# Interface edits in a minibinder against an ABC transporter ATPase

Target, the ATPase component of a bacterial ABC-type polar amino acid transport system: MSLEANLKVVDLKKKYKDSAAVNGVSFTVHKGDIVSIIGPSGAGKSSLLRNIIQIDKPDSGEVYIDNEPLFSNNLAISKEDFVKRKEKIGMIFQHFNLFHHKTALENIIEAPIIVKKQNKDEAIEEGLKLLDMVGLKDKRDSYPSELSGGQKQRVAIARALAMKPEVLLCDEPTSALDPELIGEVLTVLKGLAEEKMTMIIVSHEISFVRELSTNIAFMDKGKIIAMDNSENFFNNQNNERIKEFLSKIFHN

Starting binder, 64 residues: MKKKQFTEEEKAAGRELLAEYREAKRQYKEAKKAGDEKGASEAVSRYMFYLHYYQPVFPEILAE

Folding the sequences together gives this model.
Amino acid sequence: MSLEANLKVVDLKKKYKDSAAVNGVSFTVHKGDIVSIIGPSGAGKSSLLRNIIQIDKPDSGEVYIDNEPLFSNNLAISKEDFVKRKEKIGMIFQHFNLFHHKTALENIIEAPIIVKKQNKDEAIEEGLKLLDMVGLKDKRDSYPSELSGGQKQRVAIARALAMKPEVLLCDEPTSALDPELIGEVLTVLKGLAEEKMTMIIVSHEISFVRELSTNIAFMDKGKIIAMDNSENFFNNQNNERIKEFLSKIFHN
Amino acid sequence: MKKKQFTEEEKAAGRELLAEYREAKRQYKEAKKAGDEKGASEAVSRYMFYLHYYQPVFPEILAE
Repeated sequence: MSLEANLKVVDLKKKYKDSAAVNGVSFTVHKGDIVSIIGPSGAGKSSLLRNIIQIDKPDSGEVYIDNEPLFSNNLAISKEDFVKRKEKIGMIFQHFNLFHHKTALENIIEAPIIVKKQNKDEAIEEGLKLLDMVGLKDKRDSYPSELSGGQKQRVAIARALAMKPEVLLCDEPTSALDPELIGEVLTVLKGLAEEKMTMIIVSHEISFVRELSTNIAFMDKGKIIAMDNSENFFNNQNNERIKEFLSKIFHN
Repeated sequence: MKKKQFTEEEKAAGRELLAEYREAKRQYKEAKKAGDEKGASEAVSRYMFYLHYYQPVFPEILAE
């Protein structure tokens, strides 16, 4: 296990009206870690991911990527530094968000070309390798209307990887898929785990999460109430709230 | 300010991206006001996708 911190979250808070959706969350993710966040609906899991990358800005706390601040109440962060540091974090959304009028390859290479100003021929070459990695090289010229939900999400994963992130946040990556298509997306994520991609995953696929994760965090009412390595979390769980949650999932 | 960083083709693509971002944000506000939770979830995911990946270039495109 790597001891090098890749992402650090300190006392992160976000309130919406009268609800503290993220209510003082702290944790550290090391390079190569796969941290899965589980817990009941409405616990704040997706809000936490959105706050970390500040597509929904936190009220207070700190976030560090490679020990450099990405968010802080106490430090001014230049726009240039924010953009540079944020680029290190990729995100897979619950919905595919593919451009309907662009092919699979065009969807993957758009941000590298427009945002990172990557050479177009280089972006195409790398985009094709990413399509191959997700098992879709033969779909390079297909439009989203010609793809299954599972194929669309695999394109979305390749799109995120094209930005060369150091940490990948996955927000319910299979929740919008028909059950028979979930496996093909989970297979891609397993491949990334084998390549030691640092990931934070919010998912309801608990059996997969158990198999994949180095660490499990249980989130409830805006707080992480338990965090441990996967084996200890599932095999030596003493928290009654967590045991009740798990019993409903595993029928024990 | 470096407007020369974009070709005309890239500028056109950037304007399209900005328009899509603004539309997704508008759709989110409409869905939320209407109590349409499914529509709000889809729209928020879409505009947050644009925000996360493309926001760095919006100011340069708007400067034109």

The binder's helix 2 lies across a largely hydrophobic target surface that includes I55, F93, F99 and V115, bordered by basic residues such as R50, K79 and K117. Helix 1 and the N-terminal loop touch its edge. All structures and binding effects here come from computation, not measurement.

## Step 1: L17S+Y54W

L17, in helix 1, rests on target F99. Y54, in helix 2, contacts target F99, E110, A111 and V115 and hydrogen-bonds to the A111 backbone. L17S+Y54W makes for an essentially unchanged binder in the prediction and is not kept. S17 only grazes F99, while W54 reaches target I114 but gives up F99 and the hydrogen bond.

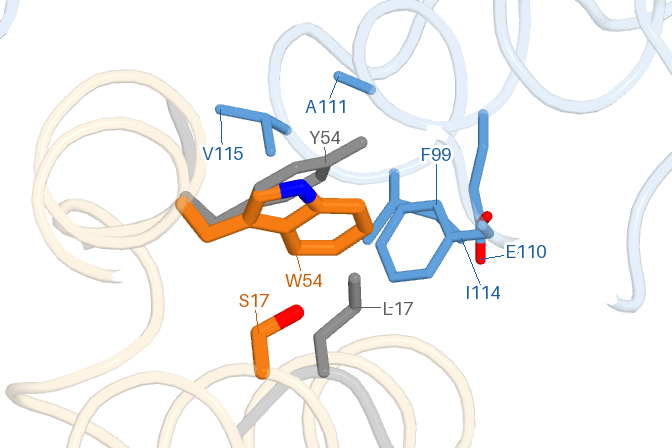
L17S+Y54W near target F99, E110, A111, I114 and V115, with old side chains gray, new ones orange and target residues blue. Throughout, dashed lines are the polar contacts of just the one model drawn; the text goes by what most predictions agree on, which may be fewer bonds.

## Step 2: M48W

M48, in helix 2, lies against target R50 and I55. M48W weakens predicted affinity. The indole trades R50 for target I53, M91 and F93, while binder F49 loses target F93 and N97, suggesting that the larger ring crowds its neighbor.

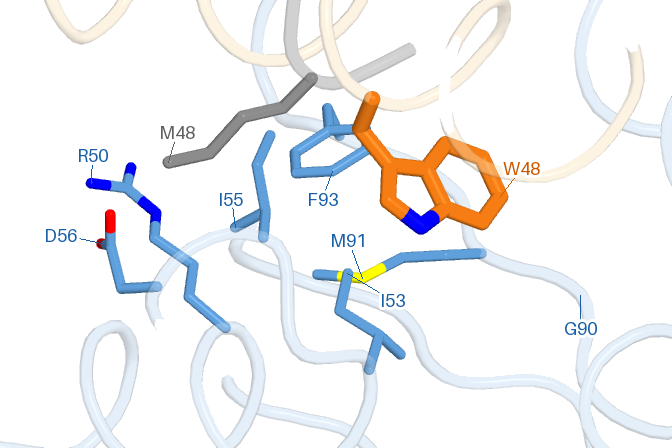
M48W among target R50, I53, I55, M91 and F93.

## Step 3: L17A+F49H

Both old residues touch target F99, and F49, in helix 2, also meets target F93, N97 and R159. Weaker binding is computed for L17A+F49H. H49 hydrogen-bonds to R159, but neither new residue packs against F99. Lost hydrophobic coverage at either position could be responsible.

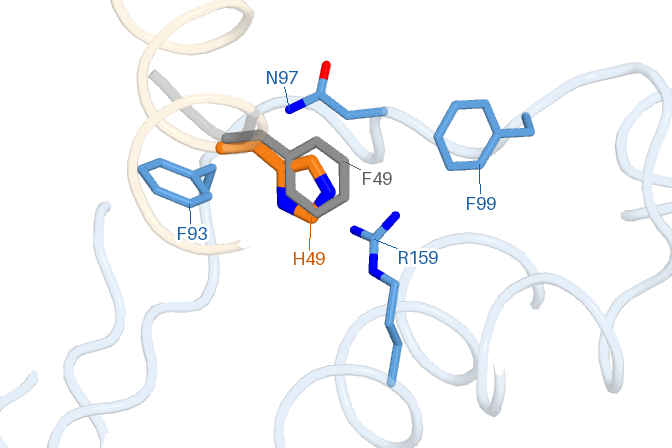
F49H beside target F93, N97, F99 and R159.

## Step 4: Q5E

Q5, in the N-terminal loop, only brushes target K117. In silico, the Q5E variant's affinity is on par with the best design so far, and Q5 stays. E5 makes a backbone hydrogen bond to K117 but no salt bridge, so its charge appears to go unused.

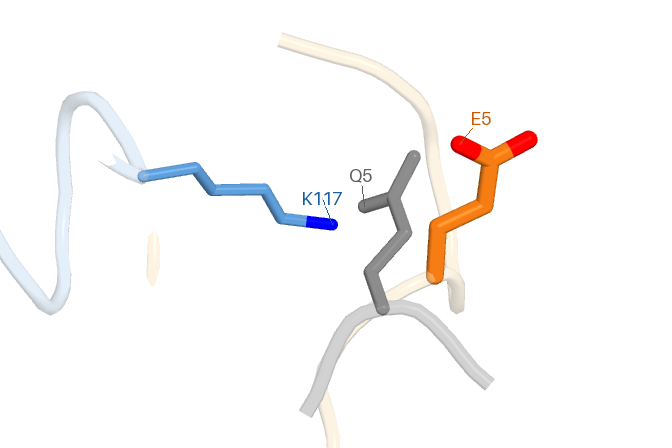
Q5E next to target K117.

## Step 5: Y54W

Y54, which spans target F99, E110, A111 and V115, now changes alone. Y54W is predicted to leave a poorer binder. The ring adds target I114, but binder V57 loses that contact and the A111 hydrogen bond disappears, suggesting an awkward fit. The contacts do not explain why the pairing with L17S fares better.

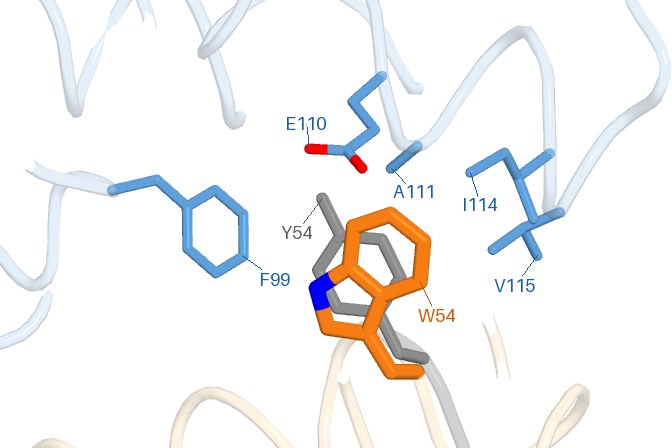
Y54W among target F99, E110, A111, I114 and V115.

## Step 6: R46K

R46, in helix 2, has only marginal contact with target N97. The modelled effect of R46K on binding is about neutral, so the starting design remains the best so far. Lysine keeps both the charge and the glancing contact, probably leaving little to distinguish them.

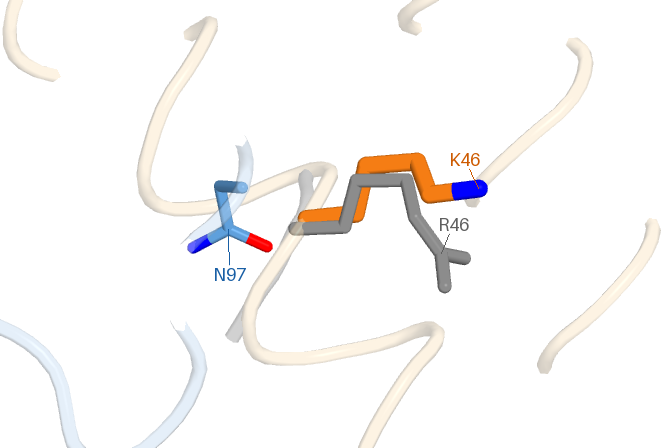
R46K near target N97.

## Step 7: E16S

E16, in helix 1, leans on target H101 and hydrogen-bonds to it. E16S makes for a better predicted binder and is carried forward. S16 has no lasting contact with the target, so the contacts do not account for the gain.

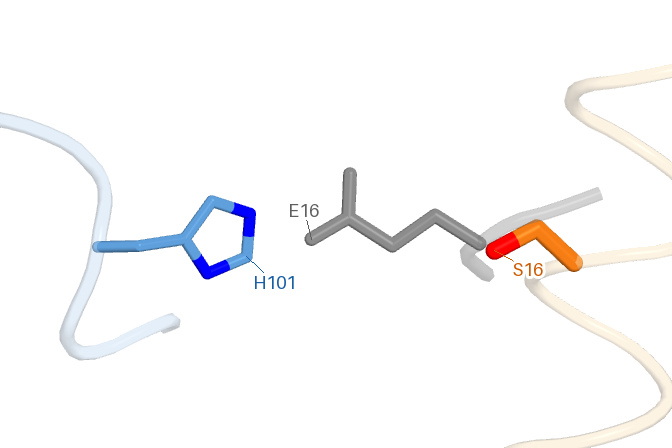
E16S beside target H101.

## Step 8: K2W+F49Q

K2, in the loop, has no regular partner, whereas F49 sits among target F93, N97, F99 and R159. K2W+F49Q greatly weakens predicted affinity. W2 stays unengaged. Q49 hydrogen-bonds to R159 but loses N97 and F99, and binder S45, M48 and Y50 also lose contacts. The missing phenyl ring is the likelier cause, although the edits are not separated.

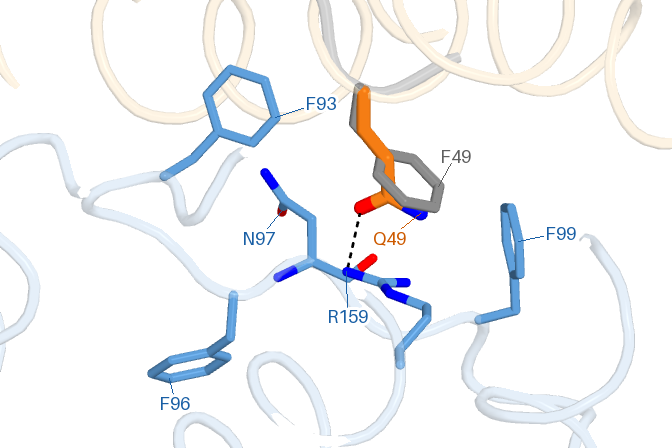
F49Q among target F93, N97, F99 and R159.

## Step 9: Q5K+F49Y

In the best design so far, Q5 makes a backbone hydrogen bond to target K117, and F49 contacts target F93, N97, F99 and R159. Computed binding is weaker for Q5K+F49Y. K5 scarcely reaches K117. Y49 retains the old partners, but binder Y50, Y53 and P56 lose target F99, A160 and V83, respectively, hinting at a shifted helix.

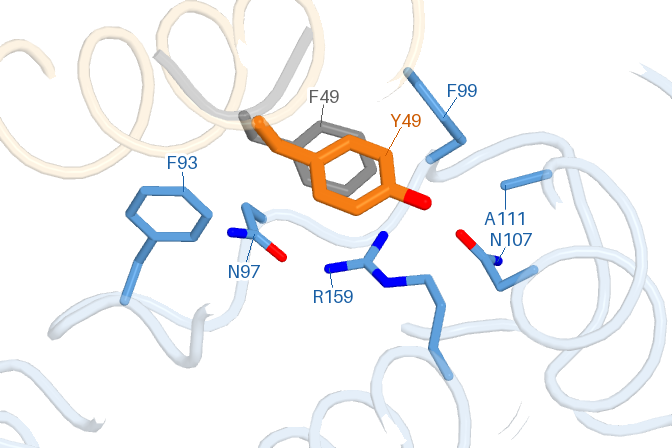
F49Y near target F93, N97, F99, A111 and R159.

## Step 10: Y54E

Y54 covers target F99, E110, A111 and V115, and here hydrogen-bonds to E110. In silico, the Y54E variant's affinity falls far below that of the best design so far. Its bound position cannot be predicted reliably. Plausibly, glutamate both removes aromatic packing and repels E110.

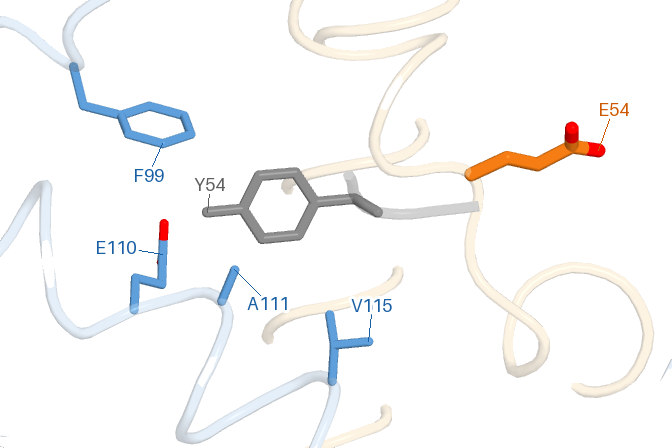
Y54E, overlaid on the earlier design's pose, with target F99, E110, A111 and V115.

## Step 11: F49Y

This edit adds only a hydroxyl to the ring lying among target F93, N97, F99 and R159. F49Y is predicted to give a poorer binder. Y49 loses N97, binder S45 loses its hydrogen bond to that residue, and binder Y53 and P56 again shed contacts. The site seems unable to take the hydroxyl without disturbing nearby packing.

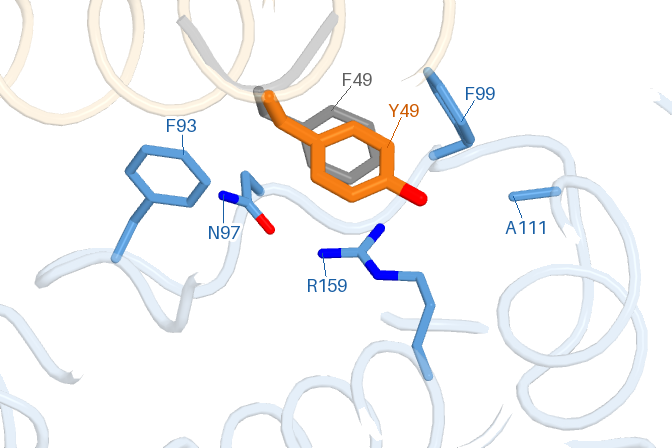
F49Y beside target F93, N97, F99, A111 and R159.

## Step 12: Y50L+P59D

In helix 2, Y50 rests on target F99, while P59 has no consistent partner. The predicted effect of Y50L+P59D on binding is favorable, and both edits are kept. L50 retains F99, which binder E20 now also touches, and D59 forms a salt bridge with target K79. Charge pairing or better packing could explain the gain, but neither edit is tested alone.

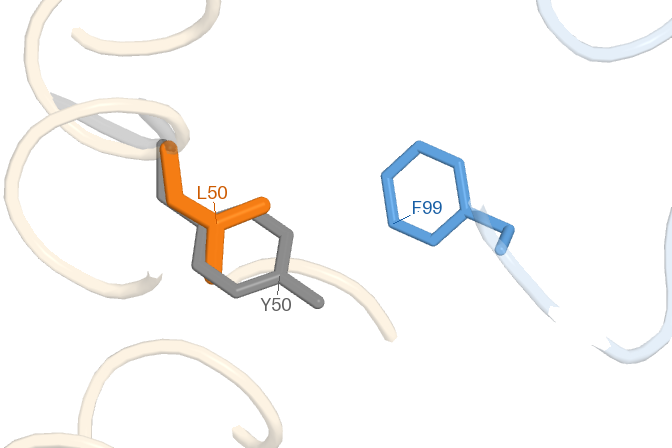
Y50L against target F99.

## Step 13: S41H+H52F

Also in helix 2, S41 hydrogen-bonds to target H95, and H52 contacts target I53 and K86 and hydrogen-bonds to the I89 backbone. S41H+H52F makes for a comparable predicted binder and is not kept. H41 hardly meets H95, while F52 spreads onto target I55, G90 and M91. Broader packing may offset the lost hydrogen bonds.

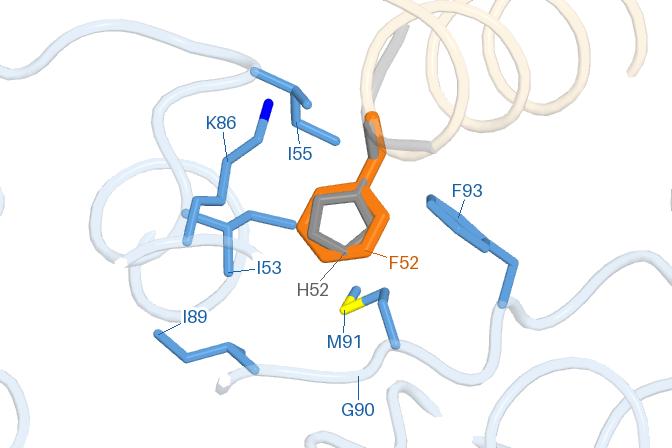
H52F among target I53, I55, K86, I89, G90 and M91.

## Step 14: L17I+M48R

L17 touches target F99, and M48 touches target R50 and I55. L17I+M48R leaves predicted affinity about as it is and is set aside. I17 moves onto target E110. R48 forms a salt bridge with target D56 but lies near the positive R50, so attraction and repulsion may cancel.

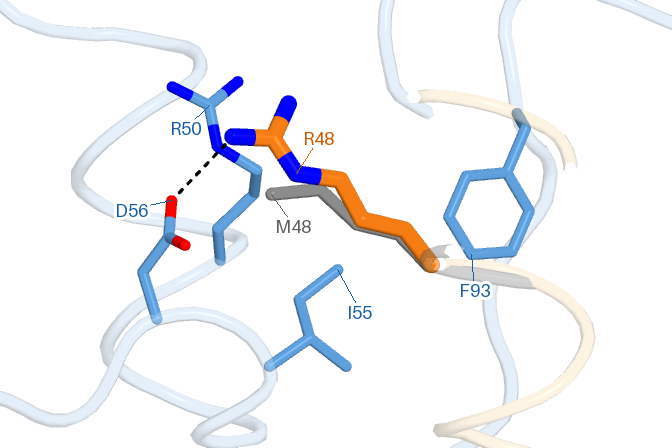
M48R near target R50, I55, D56 and F93.

## Step 15: S16E

S16, which has no stable target contact, reverts to glutamate. In silico, the S16E variant's affinity roughly matches the best design so far, and S16 stays. E16 does not regain target H101. The advantage of serine in step 7 therefore seems to depend on the surrounding design.

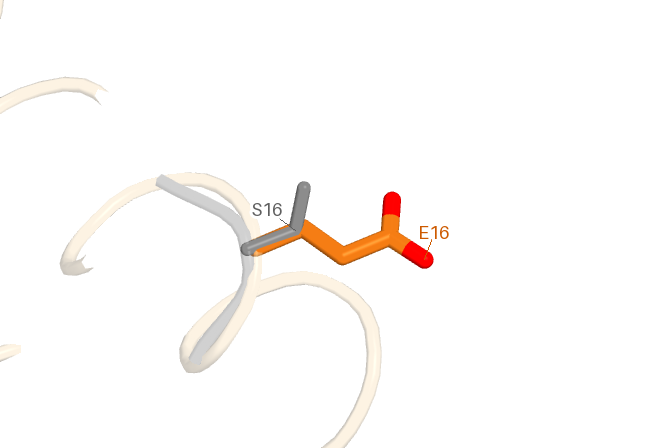
S16E, with no target residue close enough to be drawn.

## Step 16: F6R+V44Q

F6, in the loop, lies against target K117, and V44, in helix 2, lacks a regular partner. F6R+V44Q is predicted to give a better binder and is carried forward. R6 hydrogen-bonds to the target I114 backbone, binder K4 gains a backbone hydrogen bond to K117, and Q44 grazes target R50. Better loop anchoring may outweigh the like charges of R6 and K117 and the salt bridges lost by binder E10 and D59, though neither edit is isolated.

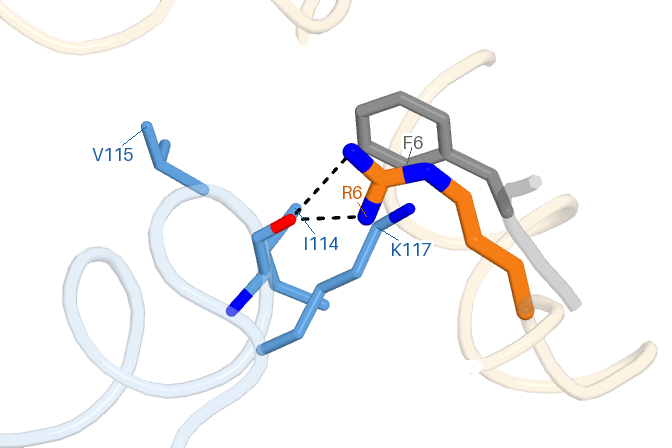
F6R beside target I114, V115 and K117.

## Step 17: F49Q+D59Y

F49 still meets target F93, N97, F99 and R159, while D59 now only skims target K79. The computed effect of F49Q+D59Y on binding is detrimental. Y59 settles against target K79 and V83. Q49 hydrogen-bonds to the N97 backbone but loses F99 and R159, again suggesting that a polar contact cannot replace the ring, although D59Y may contribute.

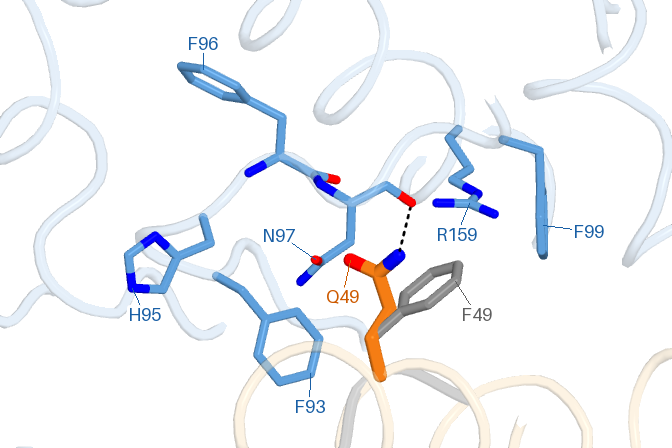
F49Q among target F93, N97, F99 and R159.

## The best design and what the predictions favor

The best design overall carries F6R+E16S+V44Q+Y50L+P59D. It ranks far above the start in predicted binding, and its interface is modelled with confidence.

Final sequence: MKKKQRTEEEKAAGRSLLAEYREAKRQYKEAKKAGDEKGASEAQSRYMFLLHYYQPVFDEILAE

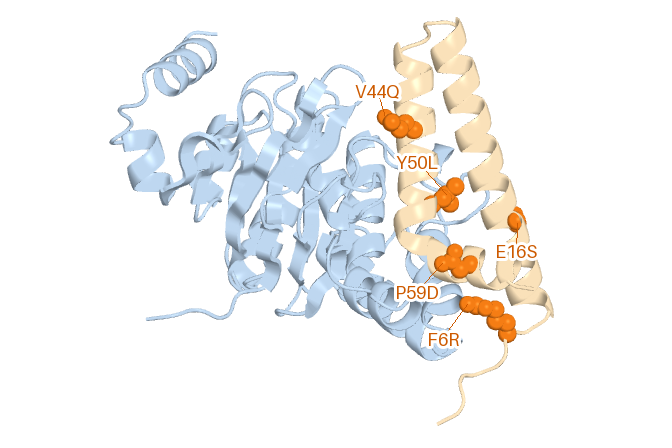
The whole final complex, with the target pale blue, the binder pale orange and side chains that differ from the start as orange spheres.

The predictions favor an aromatic core on binder helix 2. Phenylalanine at 49 fits among target F93, N97, F99 and R159, and tyrosine at 54 combines packing with a hydrogen bond near target E110. Methionine suits position 48, and leucine suffices at 50. Binder S45 and Y53 supply further packing and hydrogen bonds, but are never varied.

The periphery is more permissive. The favored combinations include arginine at binder position 6, reaching the target backbone, and aspartate at 59, although its salt bridge does not persist. Serine at 16 helps in only one background, and positions 17, 41 and 52 accept the paired edits that leave position 49 intact.

The predictions argue against tryptophan at 48, tryptophan alone or glutamate at 54, and histidine, glutamine or even tyrosine at 49. At this target, a new hydrogen bond appears to be a poor trade for the phenyl ring's packing.